The target is a bacterial 2-C-methyl-D-erythritol 2,4-cyclodiphosphate synthase.

Target sequence: MNIRIGNGYDIHRLAQERKLILGGVEISHSLGLLGHSDADVLTHAIMDAMLGALSLGDIGHYFPPSDDKWAGADSLMLLDRVNNLIQEQGWKVGNIDSVVVAERPKLKPHIQKMREKLAAVLQIEPNQVGVKATTNEKLGPVGEEKGICAYAVVLLVVSG

Starting binder sequence: MSYSGLSPKKRKRLLLRLEIRMEMFVRYGPNEKIKKLSRKLLKRLAKGDESVLEYYDFYEDMNKSPEKGKYVLFPKEERERRRRQRRRNLQ

Folding the sequences together gives this model.
Amino acid sequence: MNIRIGNGYDIHRLAQERKLILGGVEISHSLGLLGHSDADVLTHAIMDAMLGALSLGDIGHYFPPSDDKWAGADSLMLLDRVNNLIQEQGWKVGNIDSVVVAERPKLKPHIQKMREKLAAVLQIEPNQVGVKATTNEKLGPVGEEKGICAYAVVLLVVSG
Amino acid sequence: MSYSGLSPKKRKRLLLRLEIRMEMFVRYGPNEKIKKLSRKLLKRLAKGDESVLEYYDFYEDMNKSPEKGKYVLFPKEERERRRRQRRRNLQ
């Protein structure tokens, strides 16, 4: 089969004195996401989707939180490594669709930049990277602004 | 390599990929010389100097040469470096 699909989900807690980074874009906000890396929840969901498409597990398998090497790591660097891994397996990203679920801040002004950065790392066009944002309608931890989550679906195609 | 024949869209994409790579090397580059170069090129790019694109292959090649031990972006090489250091500390 010349195509494979994967999906990914990630959530991170909002905390003070953390930068808010989504899709490699730093967004001005009073809170940021807590994690061992830069906690870029969107990029993490995309990596999990890419790994999942090849049944290779998740980002925790490749970048364990217990490994100090990855403390404070830039998630776009991790994405580059996952992209190299799937290319070594003979695959490339065909397209991505994703949703970021957050009450605040408003993400719309930043979405095109996220698409461009993700596409540049993955060596594809921005129109192959869908990013959407929505609220959780004030329901649950994300709706109460305790965290931000993301979902991603990735299509991989056989590379030549 | 010359990048003068690229479409505007392709050129923009390669510049963005190069920018991201240089930002990574500011933090994780293999030595201070590369970190300083990356900071310098980022300043040039911020001023609109797109000739930094002549460094595109340099950064791509450096990222893809893990056996040379010149950068910290490759996890296998960093794990081996830590193992060698631990052995020396035990002697």
């Amino acid at each position: 089969m010349n195509i494979r699909i994967g999906n990914g989900y990630d959530i991170h807690r909002l905390a003070q004195e953390r930068k808010l980074i989504l899709g490699g874009v730093e967004i001005s906000h009073s809170l940021g996401l807590l994690g061992h890396s830069d906690a870029d929840v969107l990029t993490h969901a995309i990596m999990d989707a890419m790994l999942g498409a090849l049944s290779l597990g998740d980002i925790g398998h490749y970048f364990p939180p217990s490994d100090d090497k990855w403390a404070g790591a830039d998630s776009l660097m991790l994405l580059d490594r996952v992209n190299n891994l799937i290319q070594e397996q003979g695959w490339k990203v065909g397209n991505i669709d994703s949703v970021v679920v957050a009450e605040r801040p408003k993400l719309k002004p930043h979405i095109q930049k996220m698409r461009e950065k993700l596409a540049a790392v993955l060596q594809i066009e921005p129109n192959q990277v869908g990013v959407k944002a929505t609220t959780n309608e004030k329901l649950g931890p994300v709706g109460e602004e305790k965290g931000i989550c993301a979902y991603a679906v990735v299509l991989l195609v056989v590379s030549g | 390599m010359s990048y003068s024949g690229l479409s505007p869209k392709k050129r923009k994409r390669l510049l963005l990929r190069l920018e991201i790579r240089m930002e990574m090397f500011v933090r994780y580059g293999p030595n201070e010389k590369i970190k300083k170069l990356s900071r310098k090129l980022l300043k040039r790019l911020a001023k609109g100097d797109e000739s930094v694109l002549e460094y595109y292959d340099f950064y791509e090649d450096m990222n893809k040469s893990p056996e040379k031990g010149k950068y910290v972006l490759f996890p296998k090489e960093e794990r081996e470096r830590r193992r060698r250091q631990r052995r020396r500390n035990l002697q």

All structures and effects on binding were computed, and none was tested by experiment.

## Mutant 1: Phe74Tyr

Taken alone, changing phenylalanine 74 to tyrosine was predicted to leave binding about as tight as in the parent sequence, which was kept. In a binder loop, Phe74 had packed against target Arg81. Tyrosine found no stable partner and the binder shifted, suggesting that this contact was dispensable.

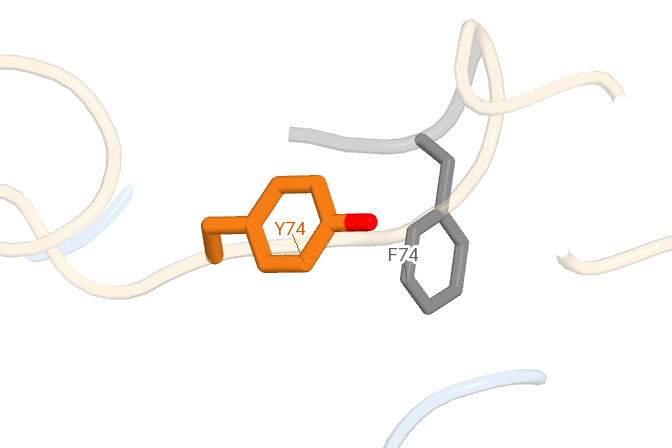
Phe74Tyr with the old binder overlaid on the new pose, the old side chain gray and the new orange; target residues, blue in close-ups, are too distant to appear. In every panel, a dashed line is a polar contact in that particular model; only those that persist from model to model count as bonds in the text.

## Mutant 2: Glu78Tyr

With glutamate 78 changed to tyrosine, the modeled interface became neither stronger nor weaker, and the substitution was dropped. The pose moved, but neither side chain at this site in the binder's fourth helix held a lasting target contact.

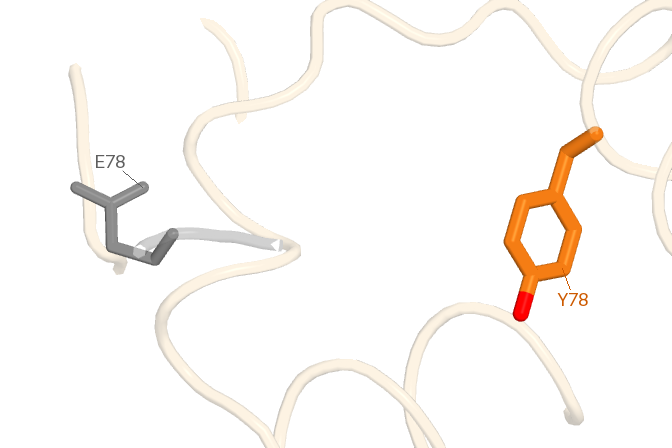
Glu78Tyr with the old binder overlaid on the new pose and no target residue near enough to draw.

## Mutant 3: Pro75Trp

All told, the proline 75 to tryptophan mutant was expected to bind no differently and was set aside. The binder's loop proline had only grazed target Lys69. In the shifted pose, the much larger tryptophan made no steady contact.

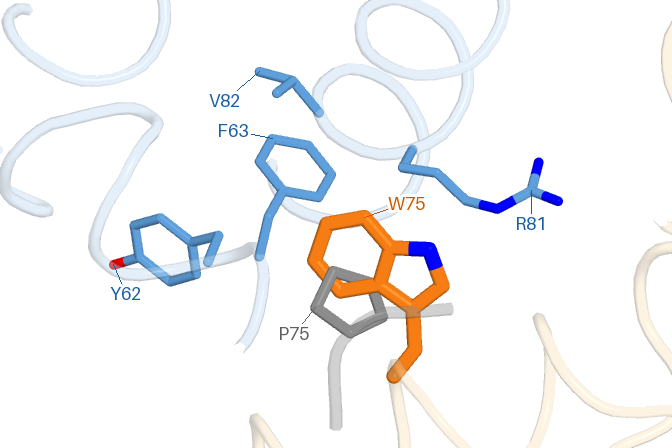
Pro75Trp with the old binder overlaid on the new pose, showing target Tyr62, Phe63, Arg81 and Val82.

## Mutant 4: Arg13Val

On its own, changing arginine 13 to valine was predicted to loosen binding, so the parent sequence stayed. From the binder's first helix, Arg13 had packed against target Glu125 and formed a salt bridge with it. Short, uncharged valine cannot make that bridge, and the mutant could not be placed reliably on the target.

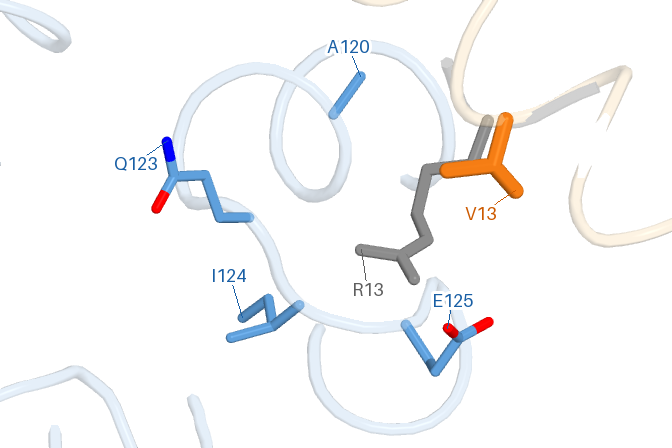
Arg13Val with target Ala120, Gln123, Ile124 and Glu125.

## Mutant 5: Arg13Thr

With arginine 13 changed to threonine, the computed interface became weaker, and the substitution was discarded. The pose was again uncertain. A hydroxyl on a short side chain apparently could not replace arginine's reach and charge toward target Glu125.

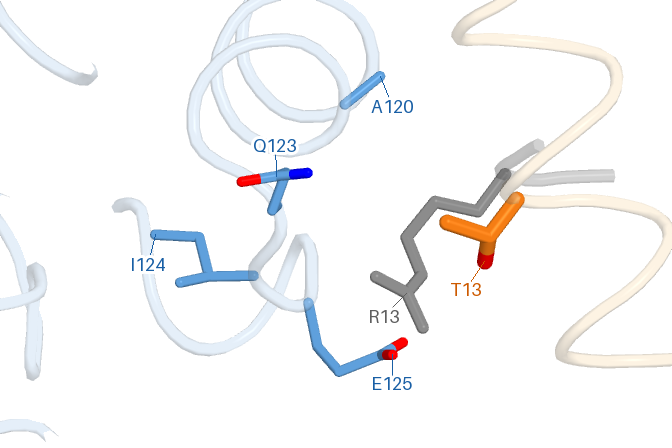
Arg13Thr with target Ala120, Gln123, Ile124 and Glu125.

## Mutant 6: Phe74Glu

Overall, the phenylalanine 74 to glutamate mutant had much the same predicted affinity and was not retained. Glutamate could in principle have paired with target Arg81, but the binder shifted, and the ring's packing was lost with no stable contact in its place.

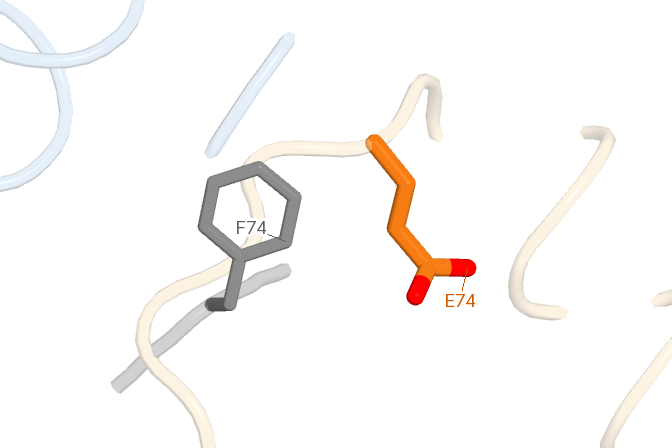
Phe74Glu with the old binder overlaid on the new pose and no target residue within drawing range.

## Mutant 7: Arg13Lys

By itself, changing arginine 13 to lysine was expected to give looser binding than the parent sequence, which remained in place. Lysine preserved the salt bridge to target Glu125 but lost the packing, and the pose moved. Charge alone therefore seemed insufficient; arginine's longer reach and flat guanidinium group may have fitted better.

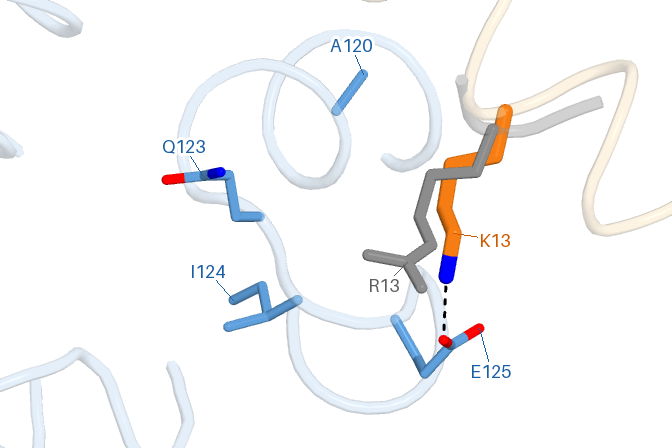
Arg13Lys with target Ala120, Gln123, Ile124 and Glu125.

## Mutant 8: Arg17Tyr

Changing arginine 17 to tyrosine weakened the modeled interface and was not pursued. Arg17, in the binder's first helix, had formed a salt bridge with target Asp80 and hydrogen bonds to the backbone of target Ala120 and Val121. In a shifted pose, tyrosine kept only the packing against target Ala120 and Gln123. The lost polar contacts probably mattered, since arginine can donate hydrogen bonds to several carbonyls at a helix end, as a lone hydroxyl cannot.

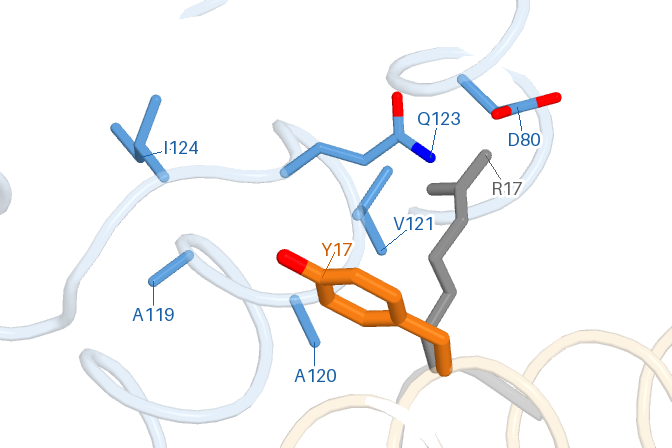
Arg17Tyr with target Asp80, Ala119, Ala120, Val121, Gln123 and Ile124.

## Mutant 9: Arg79Gln

All told, the arginine 79 to glutamine mutant was predicted to bind about as well as the parent sequence and was left behind. Although the pose changed, this site in the binder's fourth helix had no persistent target partner with or without its charge.

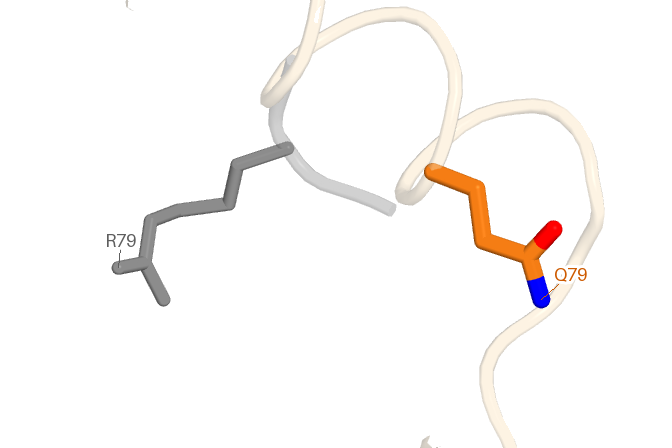
Arg79Gln with the old binder overlaid on the new pose and no target residue close enough to show.

## Mutant 10: Arg13Asp

Taken alone, changing arginine 13 to aspartate was predicted to make binding far weaker, and the mutant was rejected. No dependable pose emerged. Besides removing the salt bridge, the substitution put a negative charge where target Glu125 would likely repel it, which may explain the larger loss than with valine or threonine.

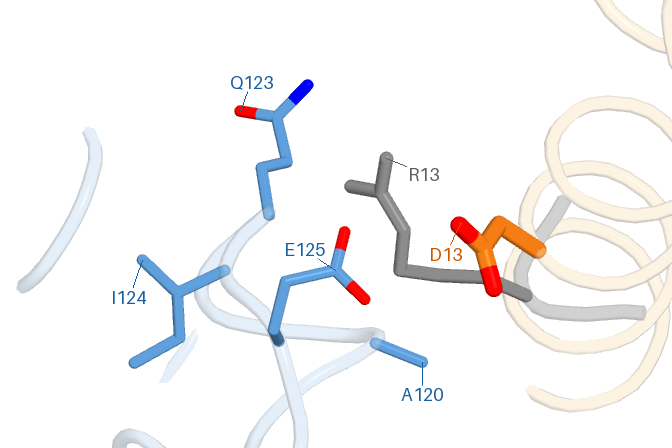
Arg13Asp with target Ala120, Gln123, Ile124 and Glu125.

## Mutant 11: Asn63Asp

With asparagine 63 changed to aspartate, the computed interface became stronger, and this mutant became the parent sequence. On the binder's first strand, Asn63 had hydrogen-bonded to target Asp80. Aspartate, similar in size but negatively charged, instead formed a salt bridge with target Arg81 as the pose shifted. That pairing plausibly outweighed the loss of the hydrogen bond and of binder Arg13's packing against target Glu125.

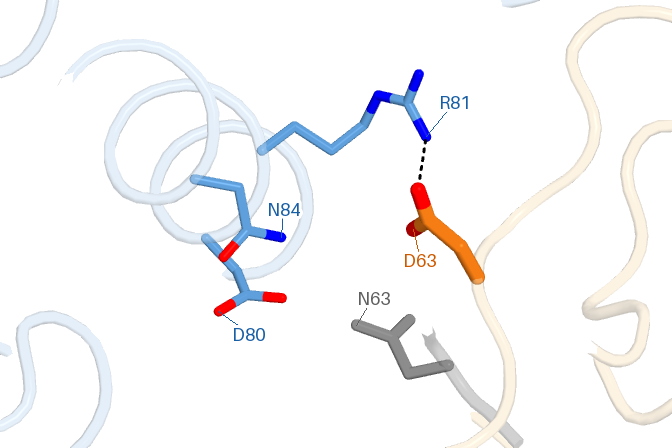
Asn63Asp with target Asp80, Arg81 and Asn84.

## Mutant 12: Phe74Trp

Overall, the phenylalanine 74 to tryptophan mutant was expected to bind more strongly and was carried forward with Asp63. In the new parent sequence, binder Phe74 no longer had a steady target contact, whereas the larger indole just reached target Asn84. So light a touch did not fully explain the gain.

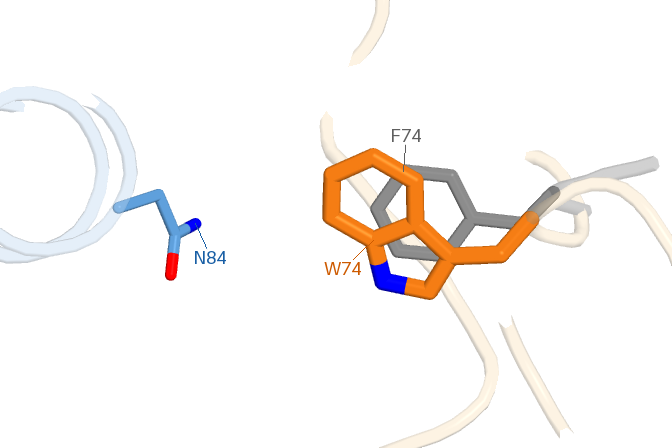
Phe74Trp with target Asn84.

## Mutant 13: Lys64Met

On its own, changing lysine 64 to methionine tightened predicted binding, and it joined the parent sequence. On the binder's first strand, Lys64 had packed against target Met77 and hydrogen-bonded through its backbone to target Arg81. Methionine lost that bond but packed against target Trp70, Met77 and Arg81. A flexible, nonpolar side chain probably suited this patch better than a positive charge beside an arginine.

Other contacts changed too. Binder Arg27 gained a hydrogen bond to the backbone of target Ala71, and binder Asp63 gained one to target Asn84 while nearing the like-charged target Asp80. Binder Lys12 lost its salt bridge to target Glu116, and binder Pro66 its packing against target Lys69.

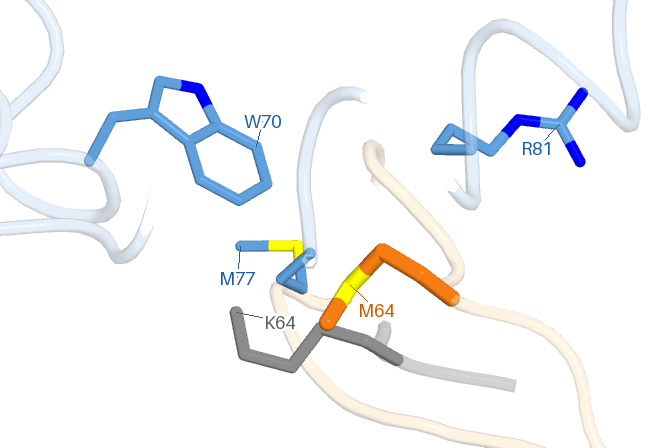
Lys64Met with target Trp70, Met77 and Arg81.

## Mutant 14: Met24Ile

With methionine 24 changed to isoleucine, the modeled interface grew stronger, and the parent sequence took on the substitution. Both side chains packed against target Met77 from the binder's first helix, so the local contacts left the gain unexplained, though the stiffer isoleucine may have seated the helix differently. Target Asp80 gained a hydrogen bond from binder Tyr71 and lost its salt bridge with binder Arg17.

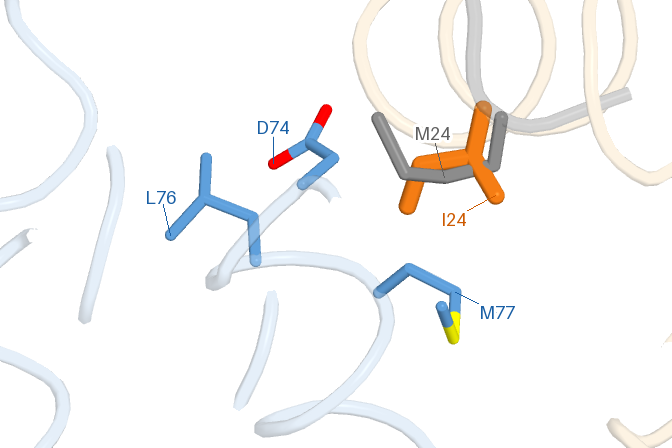
Met24Ile with target Asp74, Leu76 and Met77.

## Mutant 15: Met64Tyr

All told, the methionine 64 to tyrosine mutant was predicted to bind more weakly, so methionine stayed. Tyrosine still packed against target Trp70, Met77 and Arg81, and its backbone hydrogen bond to Arg81 returned, but binder Asp63 stopped packing against target Asn84. The bulky, rigid ring may have disturbed its neighbor.

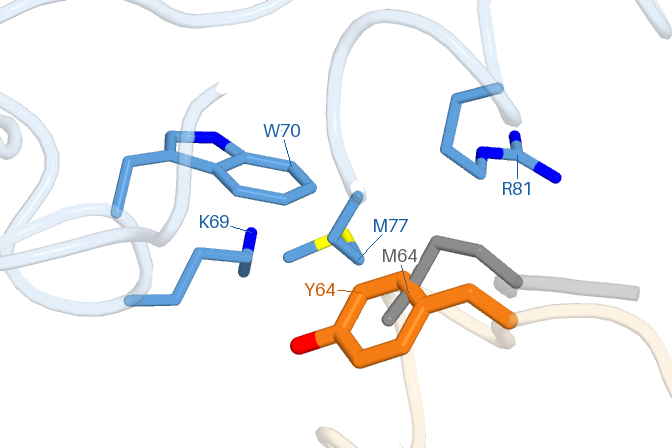
Met64Tyr with target Lys69, Trp70, Met77 and Arg81.

## The resulting design

The best design was mutant 14, combining Ile24, Asp63, Met64 and Trp74. It was predicted to bind far more strongly than the starting binder, through a confidently modeled interface.

Final binder sequence: MSYSGLSPKKRKRLLLRLEIRMEIFVRYGPNEKIKKLSRKLLKRLAKGDESVLEYYDFYEDMDMSPEKGKYVLWPKEERERRRRQRRRNLQ

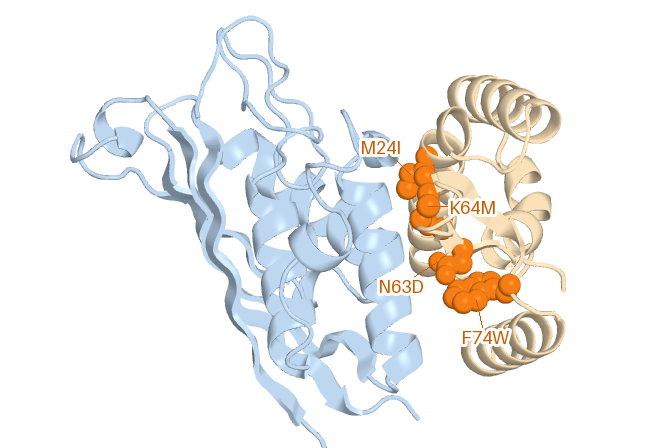
The final complex, with the target pale blue, the binder pale orange and side chains that differ from the start as orange spheres.

The predictions favored arginine at binder positions 13 and 17, the former paired with target Glu125 and the latter bonded to the backbone of target Ala120 and Val121. Those backbone bonds seemed more important than Arg17's bridge to target Asp80, which the final design engaged through Arg21 and Tyr71 instead. Along the same binder helix, nonpolar Leu16, Ile20 and Ile24 packed against a target surface including Ala120, Val121, Leu76 and Met77, while Arg27 bonded to the backbone of target Ala71 and Gly72. Of these, only position 24 was varied.

Around target Arg81, the models preferred aspartate at binder position 63 and flexible, nonpolar methionine at 64, which also covered target Trp70 and Met77. Tryptophan at 74 packed against target Asn84, though it was tried only with Asp63 present. The substitutions at 75, 78 and 79 made little predicted difference. The choices to avoid, by these predictions, were tyrosine at 17 or 64, a return to lysine at 64, and shorter side chains at 13, above all an acidic one.